Swapping side chains on a minibinder for a cyanobacterial response regulator

The target is a response regulator from Cyanophyceae, possibly just one domain of it: MPLAENPKIAIAPLILLVEDNEANIQTTTSYLTALNYRIIVAKNGEEAVSMAKANSPDIILMDIQMPGIDGLEATRQIRLDPNLINTPIIALTALAMEGDRERCLAAGANDYVSKPIKLRQLNLLIQQTLGSVN

The starting minibinder: SEEEKEEIIKELKEMIFKLYDILMDINHKKEEVKSKKSGYSEEEKKFLLKILRFARKILFAMIKILREMKKALQ

Folding the sequences together gives this model.
Amino acid sequence: MPLAENPKIAIAPLILLVEDNEANIQTTTSYLTALNYRIIVAKNGEEAVSMAKANSPDIILMDIQMPGIDGLEATRQIRLDPNLINTPIIALTALAMEGDRERCLAAGANDYVSKPIKLRQLNLLIQQTLGSVN
Amino acid sequence: SEEEKEEIIKELKEMIFKLYDILMDINHKKEEVKSKKSGYSEEEKKFLLKILRFARKILFAMIKILREMKKALQ
């Protein structure tokens, strides 16, 4: 049930955060839960695909450049699921190499945020993305 | 006045955002210290990471206090 249809009785958006750095998990989760989001965390690409399928999150925050995780491949696999084809995915990327933005978008991400993450900017993008899915 | 409360709440929100930005910078610095490219000895890495972890604890405590102040005004 979308949040905008019933503002008096609203279900907080469910965010799937794909991140394996514990300090980043703690900081990002602290920030987003204080803003009344619900958060579930996947720590690798396989968990990300599995949890996206099982939980149908409203938005996915995908850290592309974590050690030992192929975030681009996880993004591609999520896009193969017809129930998740329209689920917004924001890539969290270092943009360290030319073409990184294009690779994230080609894998199926809707947008990206460069590292180091400014959490205020991330939240603004989350709000814009969830608003446009109305 | 309600206008004065709203202005103070806005300032508290901005301070909280700035503290989260600092936390994210510290998280990034921790990864830089761990990197082989940093050039720090293992003793230096251990010491620096200890300081950074302590700094994170302080910043989370500050955020908690600012949130309680904001809640009291709402």
């Amino acid at each position: 049930m979308p949040l905008a249809e019933n503002p008096k009785i609203a279900i907080a958006p469910l965010i799937l955060l794909v991140e394996d750095n514990e300090a980043n998990i703690q900081t990002t989760t602290s920030y987003l839960t204080a803003l009344n989001y619900r958060i579930i965390v996947a720590k690798n690409g396989e968990e990300a695909v599995s949890m996206a399928k099982a939980n149908s999150p409203d938005i996915i925050l995908m850290d592309i450049q974590m050690p030992g995780i192929d975030g681009l491949e996880a993004t591609r696999q999520i896009r193969l699921d017809p129930n998740l084809i329209n689920t917004p995915i924001i890539a969290l990327t270092a943009l360290a190499m030319e073409g990184d933005r294009e690779r994230c978008l080609a894998a199926g991400a809707n947008d990206y945020v460069s590292k180091p993450i400014k959490l205020r900017q991330l939240n603004l993008l989350i709000q814009q993305t969830l608003g446009s899915v109305n | 006045s309600e206008e004065e409360k709203e202005e103070i709440i806005k300032e508290l929100k901005e301070m909280i955002f700035k503290l989260y930005d600092i936390l994210m910078d510290i998280n990034h610095k921790k990864e830089e210290v761990k990197s082989k490219k940093s050039g720090y000895s293992e003793e230096e890495k251990k010491f620096l990471l200890k300081i950074l972890r302590f700094a994170r604890k302080i910043l989370f405590a500050m955020i908690k206090i600012l949130r309680e102040m904001k809640k009291a005004l709402q």

All structures and binding effects described here were predicted by computer, not measured at the bench.

The first variant changed the binder's Asp25 to Thr and Arg56 to Leu, and computed binding went down sharply. Arg56, on the second helix, had rested against the target's Ala23 and hydrogen-bonded to its Gln26 and Thr27. Leucine's side chain cannot form such bonds and only grazed Ala23. Position 25 was marginal before and after, so the arginine seems the likelier loss.

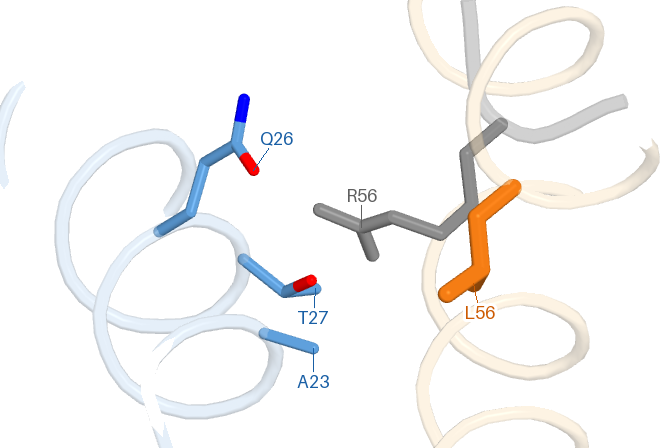
Arg56 to Leu beside the target's Ala23, Gln26 and Thr27, with the old side chain gray, the new one orange and target residues blue. The close-ups each come from a single predicted structure, whose polar contacts are dashed; the text goes by what most predictions agree on, which may be fewer bonds.

Tyr20 to Glu, Lys30 to Val and Arg56 to His together proved far inferior by the score. From the first helix, Tyr20 had covered the target's Thr27, Ser30, Tyr31 and Leu119, with a hydrogen bond to Ser30. Glutamate kept only Tyr31, and its charge probably suits this partly greasy patch poorly. His56 lost the bond to the target's Gln26, and Val30 made no lasting contact.

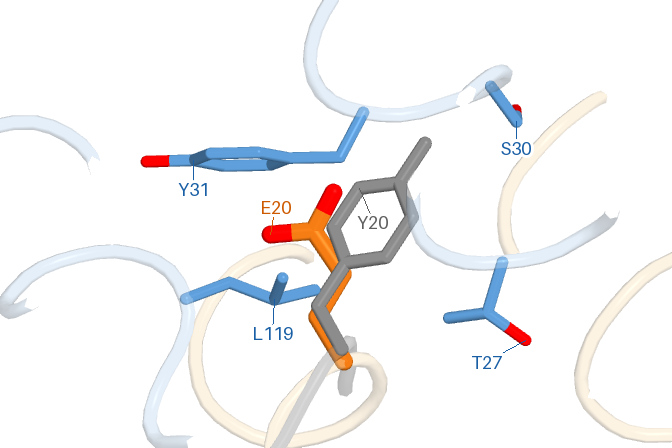
Tyr20 to Glu with the target's Thr27, Ser30, Tyr31 and Leu119.

With Asp21 to Gln and Asp25 to Asn, the predicted effect was negative. Both aspartates had brushed the target's Lys118, so removing their charges may have cost some attraction. Gln21 gained backbone hydrogen bonds to the target's Ile117 and Leu119, but the binder's Tyr20 lost touch with Thr27 and Leu119.

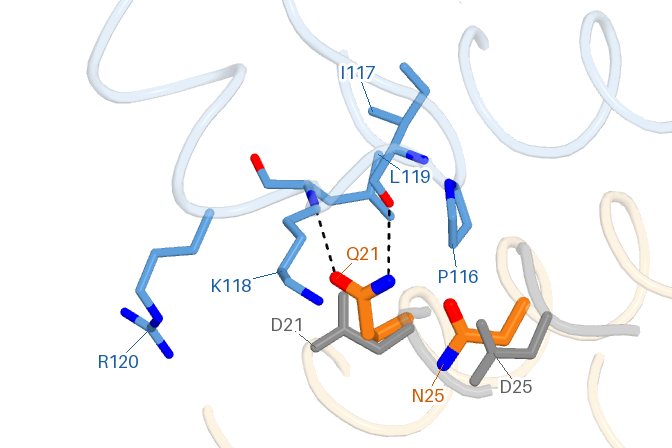
Asp21 to Gln and Asp25 to Asn along the target's Pro116 to Arg120.

Next came Phe17 to Asp with Asn27 to Tyr, a pair predicted to be strongly deleterious. The binder could no longer be placed reliably. Phe17 had lain against the target's Tyr31 and Arg120, while Asn27 had hydrogen-bonded to its Asn24, Thr27 and Ala23 backbone. A bulky ring may not fit that small polar site, though either swap could be responsible.

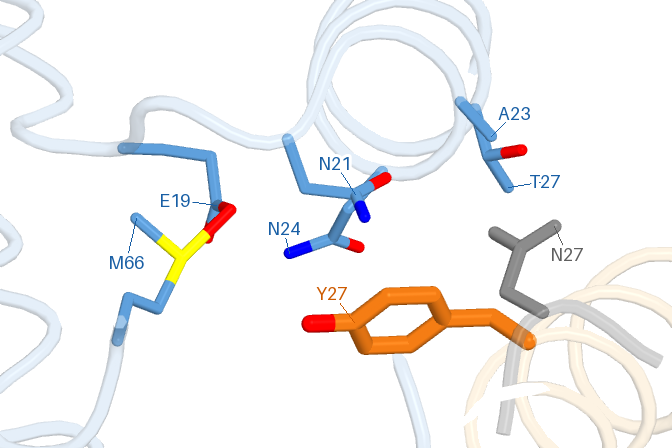
Asn27 to Tyr amid target residues including Asn21, Ala23, Asn24 and Thr27.

The modelled interface deteriorated when Glu31 went to Leu and Phe60 to Gln. Leucine gave up a hydrogen bond to the target's Asn21. Gln60 made one to the target's Gln26, but lost the ring's close fit against Gln26 and Thr27, apparently a poor trade.

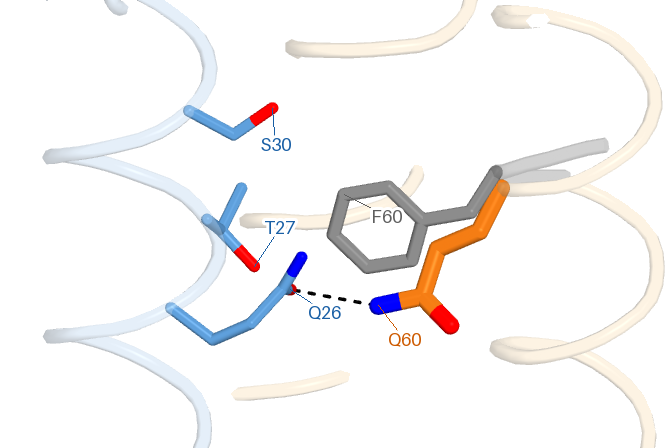
Phe60 to Gln near the target's Gln26, Thr27 and Ser30.

Swapping Leu52 to Tyr and Phe60 to Tyr made computed binding go up. Tyr60 kept a ring against the target's Gln26 and added hydrogen bonds to both the backbone and side chain of Thr27. The binder's Asp25 also gained a salt bridge to the target's Lys118. Position 52 had no stable contact either way, which suggests the new hydroxyl at 60 mattered more. This variant became the current lead.

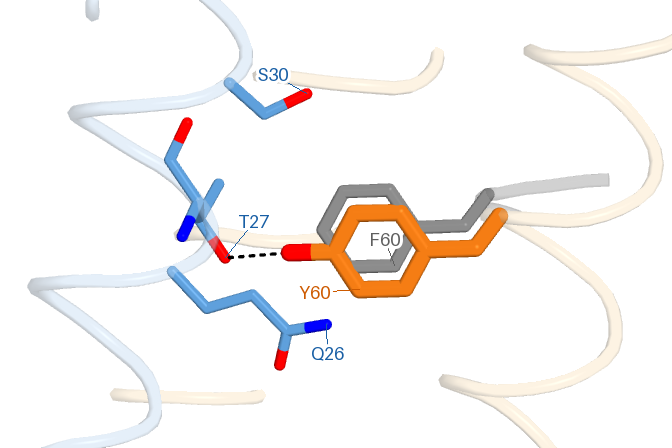
Phe60 to Tyr next to the target's Gln26, Thr27 and Ser30.

On that background, Phe17 to Met and Asp21 to Gly had a large negative predicted effect. Methionine still reached the target's Tyr31 and Arg120, but glycine abandoned the light contacts with Lys118, Leu119 and Arg120, and the binder's Asp25 lost its salt bridge. Glycine also tends to loosen helices, which may have contributed.

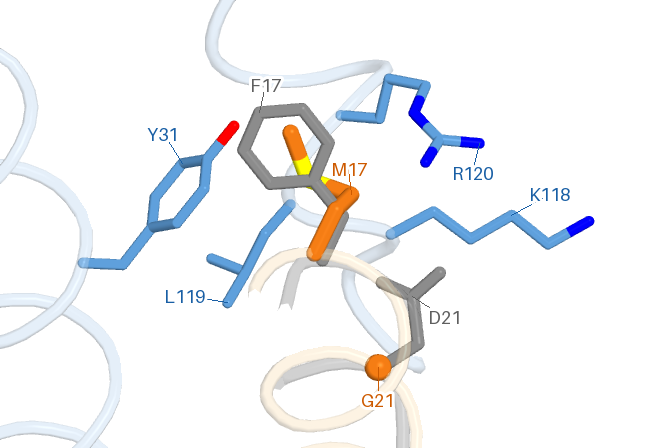
Phe17 to Met and Asp21 to Gly with the target's Tyr31, Lys118, Leu119 and Arg120.

A variant combining Leu23 to Asp, Asn27 to His and Arg56 to Leu was much inferior by the score, and its position on the target was uncertain. The original residues had surrounded the target's Ala23, Gln26 and Thr27, so the swaps probably disrupted greasy contact and hydrogen bonding at once.

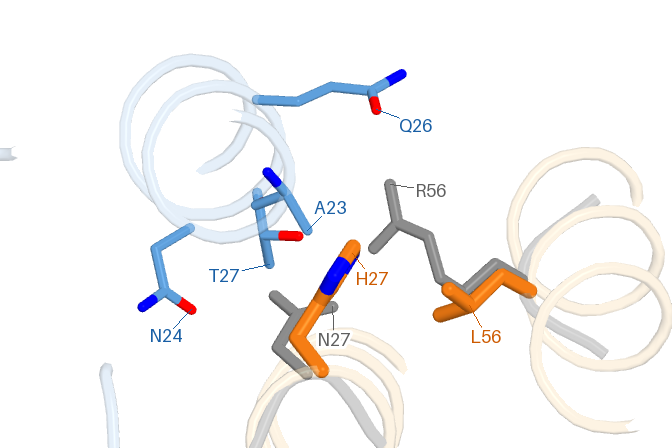
Asn27 to His and Arg56 to Leu, overlaid on the earlier pose, with the target's Ala23, Asn24, Gln26 and Thr27.

Computed binding fell steeply with Leu23 to Glu and Tyr60 to Phe. Glu23 stayed against the target's Thr27 and even hydrogen-bonded to it. Phe60, however, lost both of tyrosine's bonds to that threonine and only skimmed Gln26, while the binder's Tyr20 slipped off Thr27 too. The new bond apparently could not replace that arrangement.

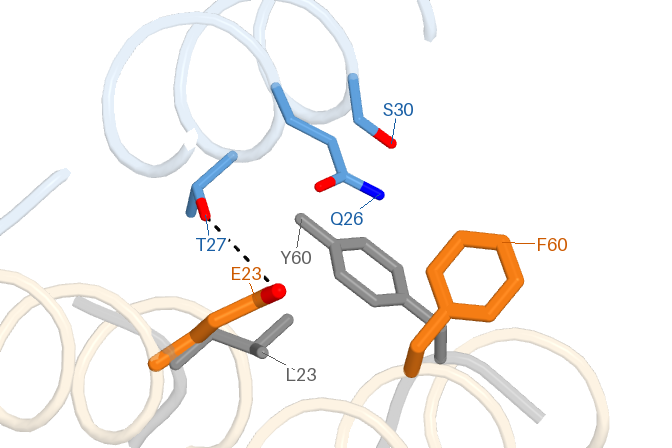
Tyr60 to Phe and Leu23 to Glu around the target's Gln26, Thr27 and Ser30.

Phe17 to Asp, this time with Met62 to Lys, was predicted to be beneficial. Asp17 hydrogen-bonded to the target's Tyr31 and stayed against Arg120, whose positive charge should suit it. Position 62 remained outside the interface. The binder's Glu14 and Asp25 lost their salt bridges, so the contacts explain the gain only partly. Both swaps entered the current lead, and the result casts suspicion on Tyr27 in the earlier Asp17 variant.

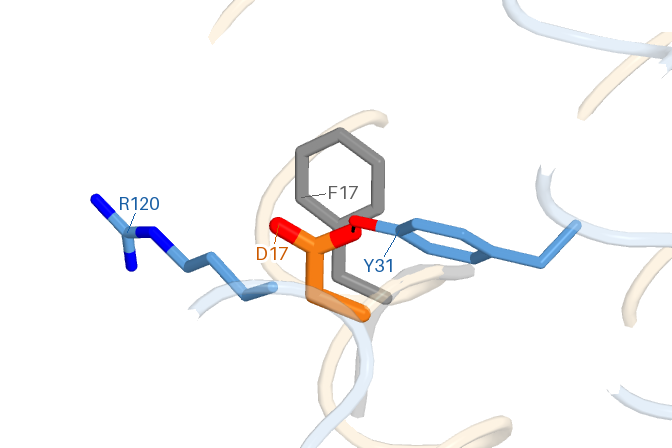
Phe17 to Asp with the target's Tyr31 and Arg120.

After Asp17 to Ala, Asn27 to Gln and Arg67 to Val, the modelled interface deteriorated badly, leaving no dependable binding position. Alanine and valine could not keep the side-chain hydrogen bonds to the target's Tyr31 and Ser30 backbone, respectively. Glutamine retains asparagine's amide, but its extra carbon may put that group out of register.

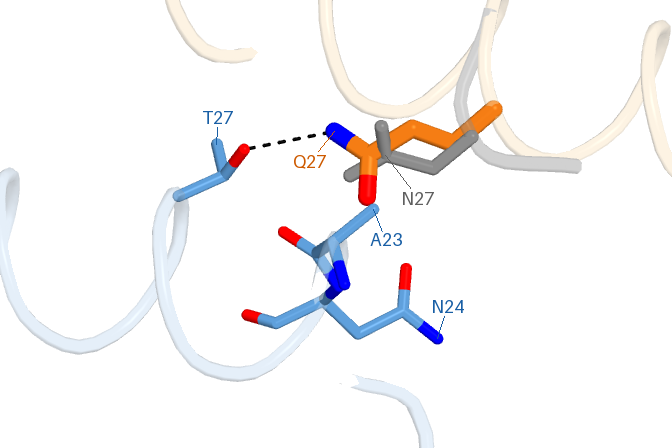
Asn27 to Gln by the target's Ala23, Asn24 and Thr27.

Leu19 to Lys with Ala55 to Glu was predicted to be highly deleterious, with no trustworthy placement of the binder. Neither original residue had consistently touched the target, so contacts offer no explanation. A new charge may have upset the fit between the binder's own helices.

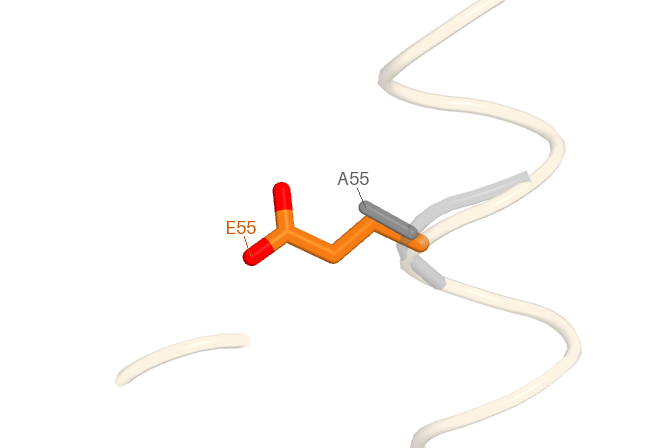
Ala55 to Glu overlaid on the earlier pose, with no target residue close enough to show.

The next variant took Asp21 to Asn, Asp25 to Glu and Tyr60 to His. Computed binding dropped a long way, and the docking became unreliable. The aspartates had made only light contacts around the target's Lys118, whereas Tyr60 had bonded to its Thr27. The shorter histidine may be unable to span that gap.

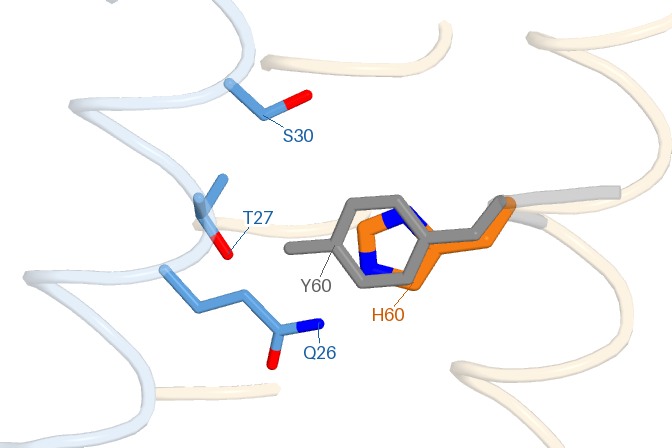
Tyr60 to His overlaid on the earlier pose, with the target's Gln26, Thr27 and Ser30.

For Glu31 to Asp, Arg56 to His and Tyr60 to Phe, the predicted effect was strongly negative. Asp31 kept the hydrogen bond to the target's Asn21 but fitted less closely. His56 bonded to the target's Thr27 instead of Gln26, and Phe60 lay against Gln26 and Ser30 without bonding to Thr27. The binder's Asp17 also lost its bond to Tyr31. Small chemical changes seem to have added up.

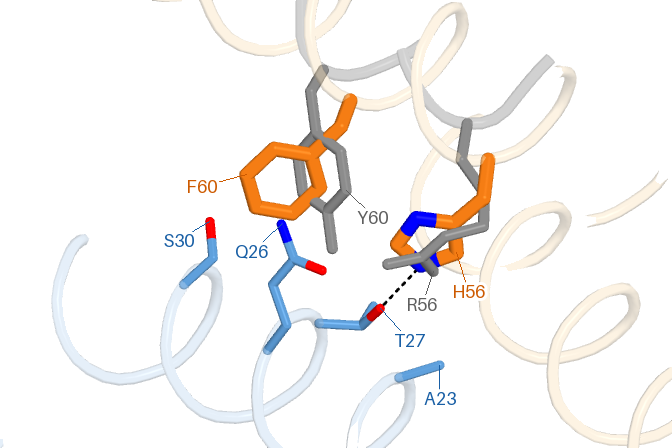
Tyr60 to Phe and Arg56 to His with the target's Ala23, Gln26, Thr27 and Ser30.

Changing Lys30 to Met and Phe54 to Ala gave a far inferior score and no clear binding position. Lys30 had only brushed the target's Ala23, and Phe54 had no regular contact, so the interface says little here. Removing a large ring might have weakened the binder's fold.

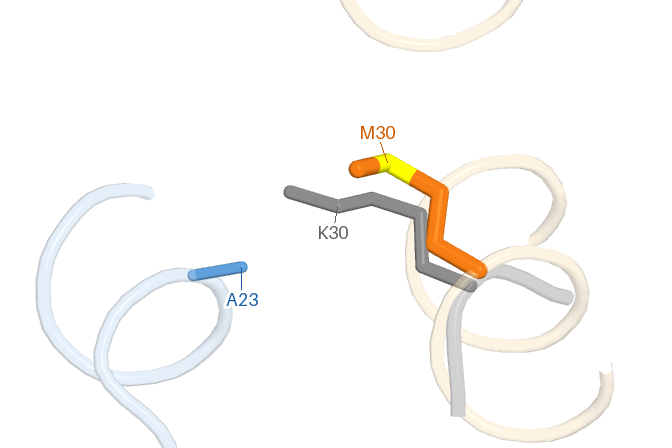
Lys30 to Met overlaid on the earlier pose, near the target's Ala23.

Asp21 to Glu plus Tyr60 to Phe sent computed binding sharply down, and the complex could not be modelled with confidence. Position 21 kept its charge, while position 60 again lost the hydroxyl that had reached the target's Thr27. That fits a role for the hydroxyl, although it was never removed alone.

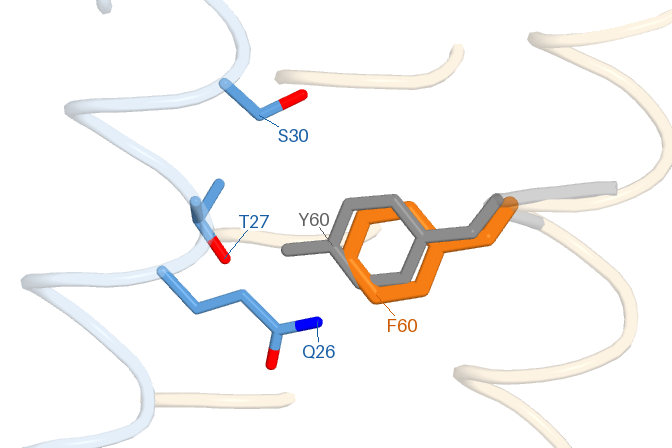
Tyr60 to Phe overlaid on the earlier pose, with the target's Gln26, Thr27 and Ser30.

The modelled interface also deteriorated greatly with Asn27 to Glu and His28 to Asn, leaving the binder's placement in doubt. His28 had no persistent contact in the current lead. Glutamate is longer than asparagine and cannot donate a hydrogen bond to the target's Ala23 backbone, making position 27 the likelier cause.

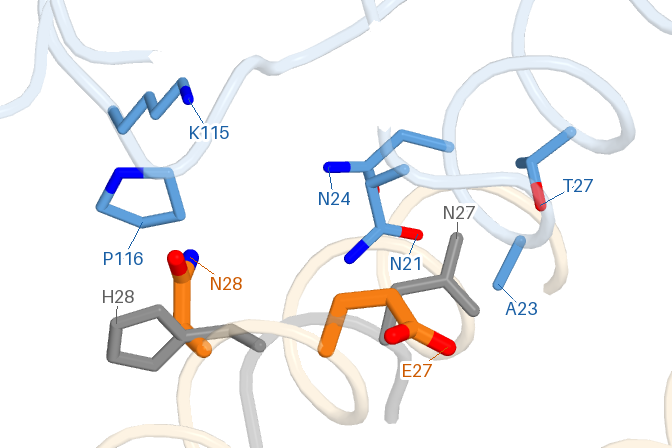
Asn27 to Glu and His28 to Asn among target residues including Ala23, Asn24, Thr27 and Pro116.

Leu19 to Lys, His28 to Ala and Lys30 to Met produced a variant superior by the score, and it became the current lead. None of the new side chains held a contact with the target, so the interface does not explain the gain. Alanine and methionine both favor helices and may have steadied the binder. Since Lys19 and Met30 were tolerated here, Glu55 and Ala54 look the likelier causes of the earlier declines.

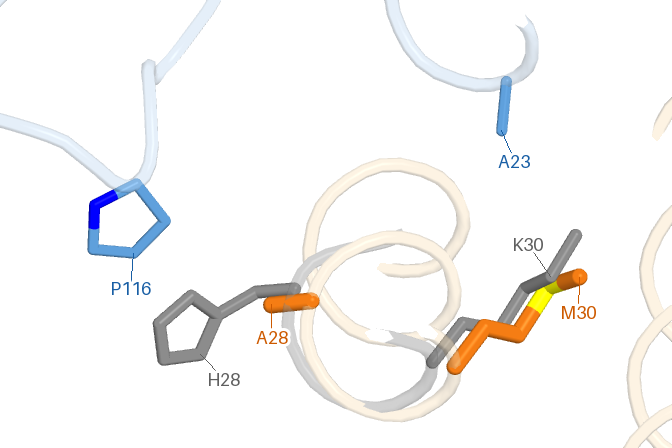
Lys30 to Met and His28 to Ala with the target's Ala23 and Pro116.

That variant was the best overall, far superior to the start by the score and with a confidently predicted interface. It carried Asp17, Lys19, Ala28, Met30, Tyr52, Tyr60 and Lys62.

Its sequence: SEEEKEEIIKELKEMIDKKYDILMDINAKMEEVKSKKSGYSEEEKKFLLKIYRFARKILYAKIKILREMKKALQ

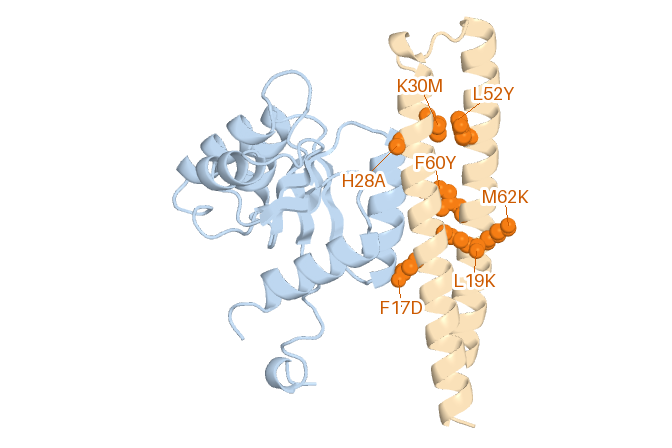
The final complex, with the target pale blue, the binder pale orange and side chains that differ from the start as orange spheres.

The predictions favor a binder that surrounds the target's Thr27 with greasy contacts and well-placed hydrogen bonds. On the first helix, that meant Tyr20 across the target's Thr27, Ser30, Tyr31 and Leu119, hydrophobic Leu23 against Thr27, and Met24 reaching Ile117 and Leu119 as well. The short amide of Asn27 bonded to the target's Ala23, Asn24 and Thr27. At the edges, Asp17 met the target's Tyr31 and Arg120, and Glu31 met its Asn21. On the second helix, the long Arg56 bonded to the target's Gln26, and Tyr60 offered a ring to Gln26 and a hydroxyl to Thr27.

The predictions disfavor acids at binder positions 20 and 23, anything larger than asparagine at 27, shorter side chains at 56 and loss of the hydroxyl at 60. They also suggest keeping Asp21, Phe54 and Ala55, despite their little or no target contact. Because swaps always came in groups, each of these preferences remains an inference.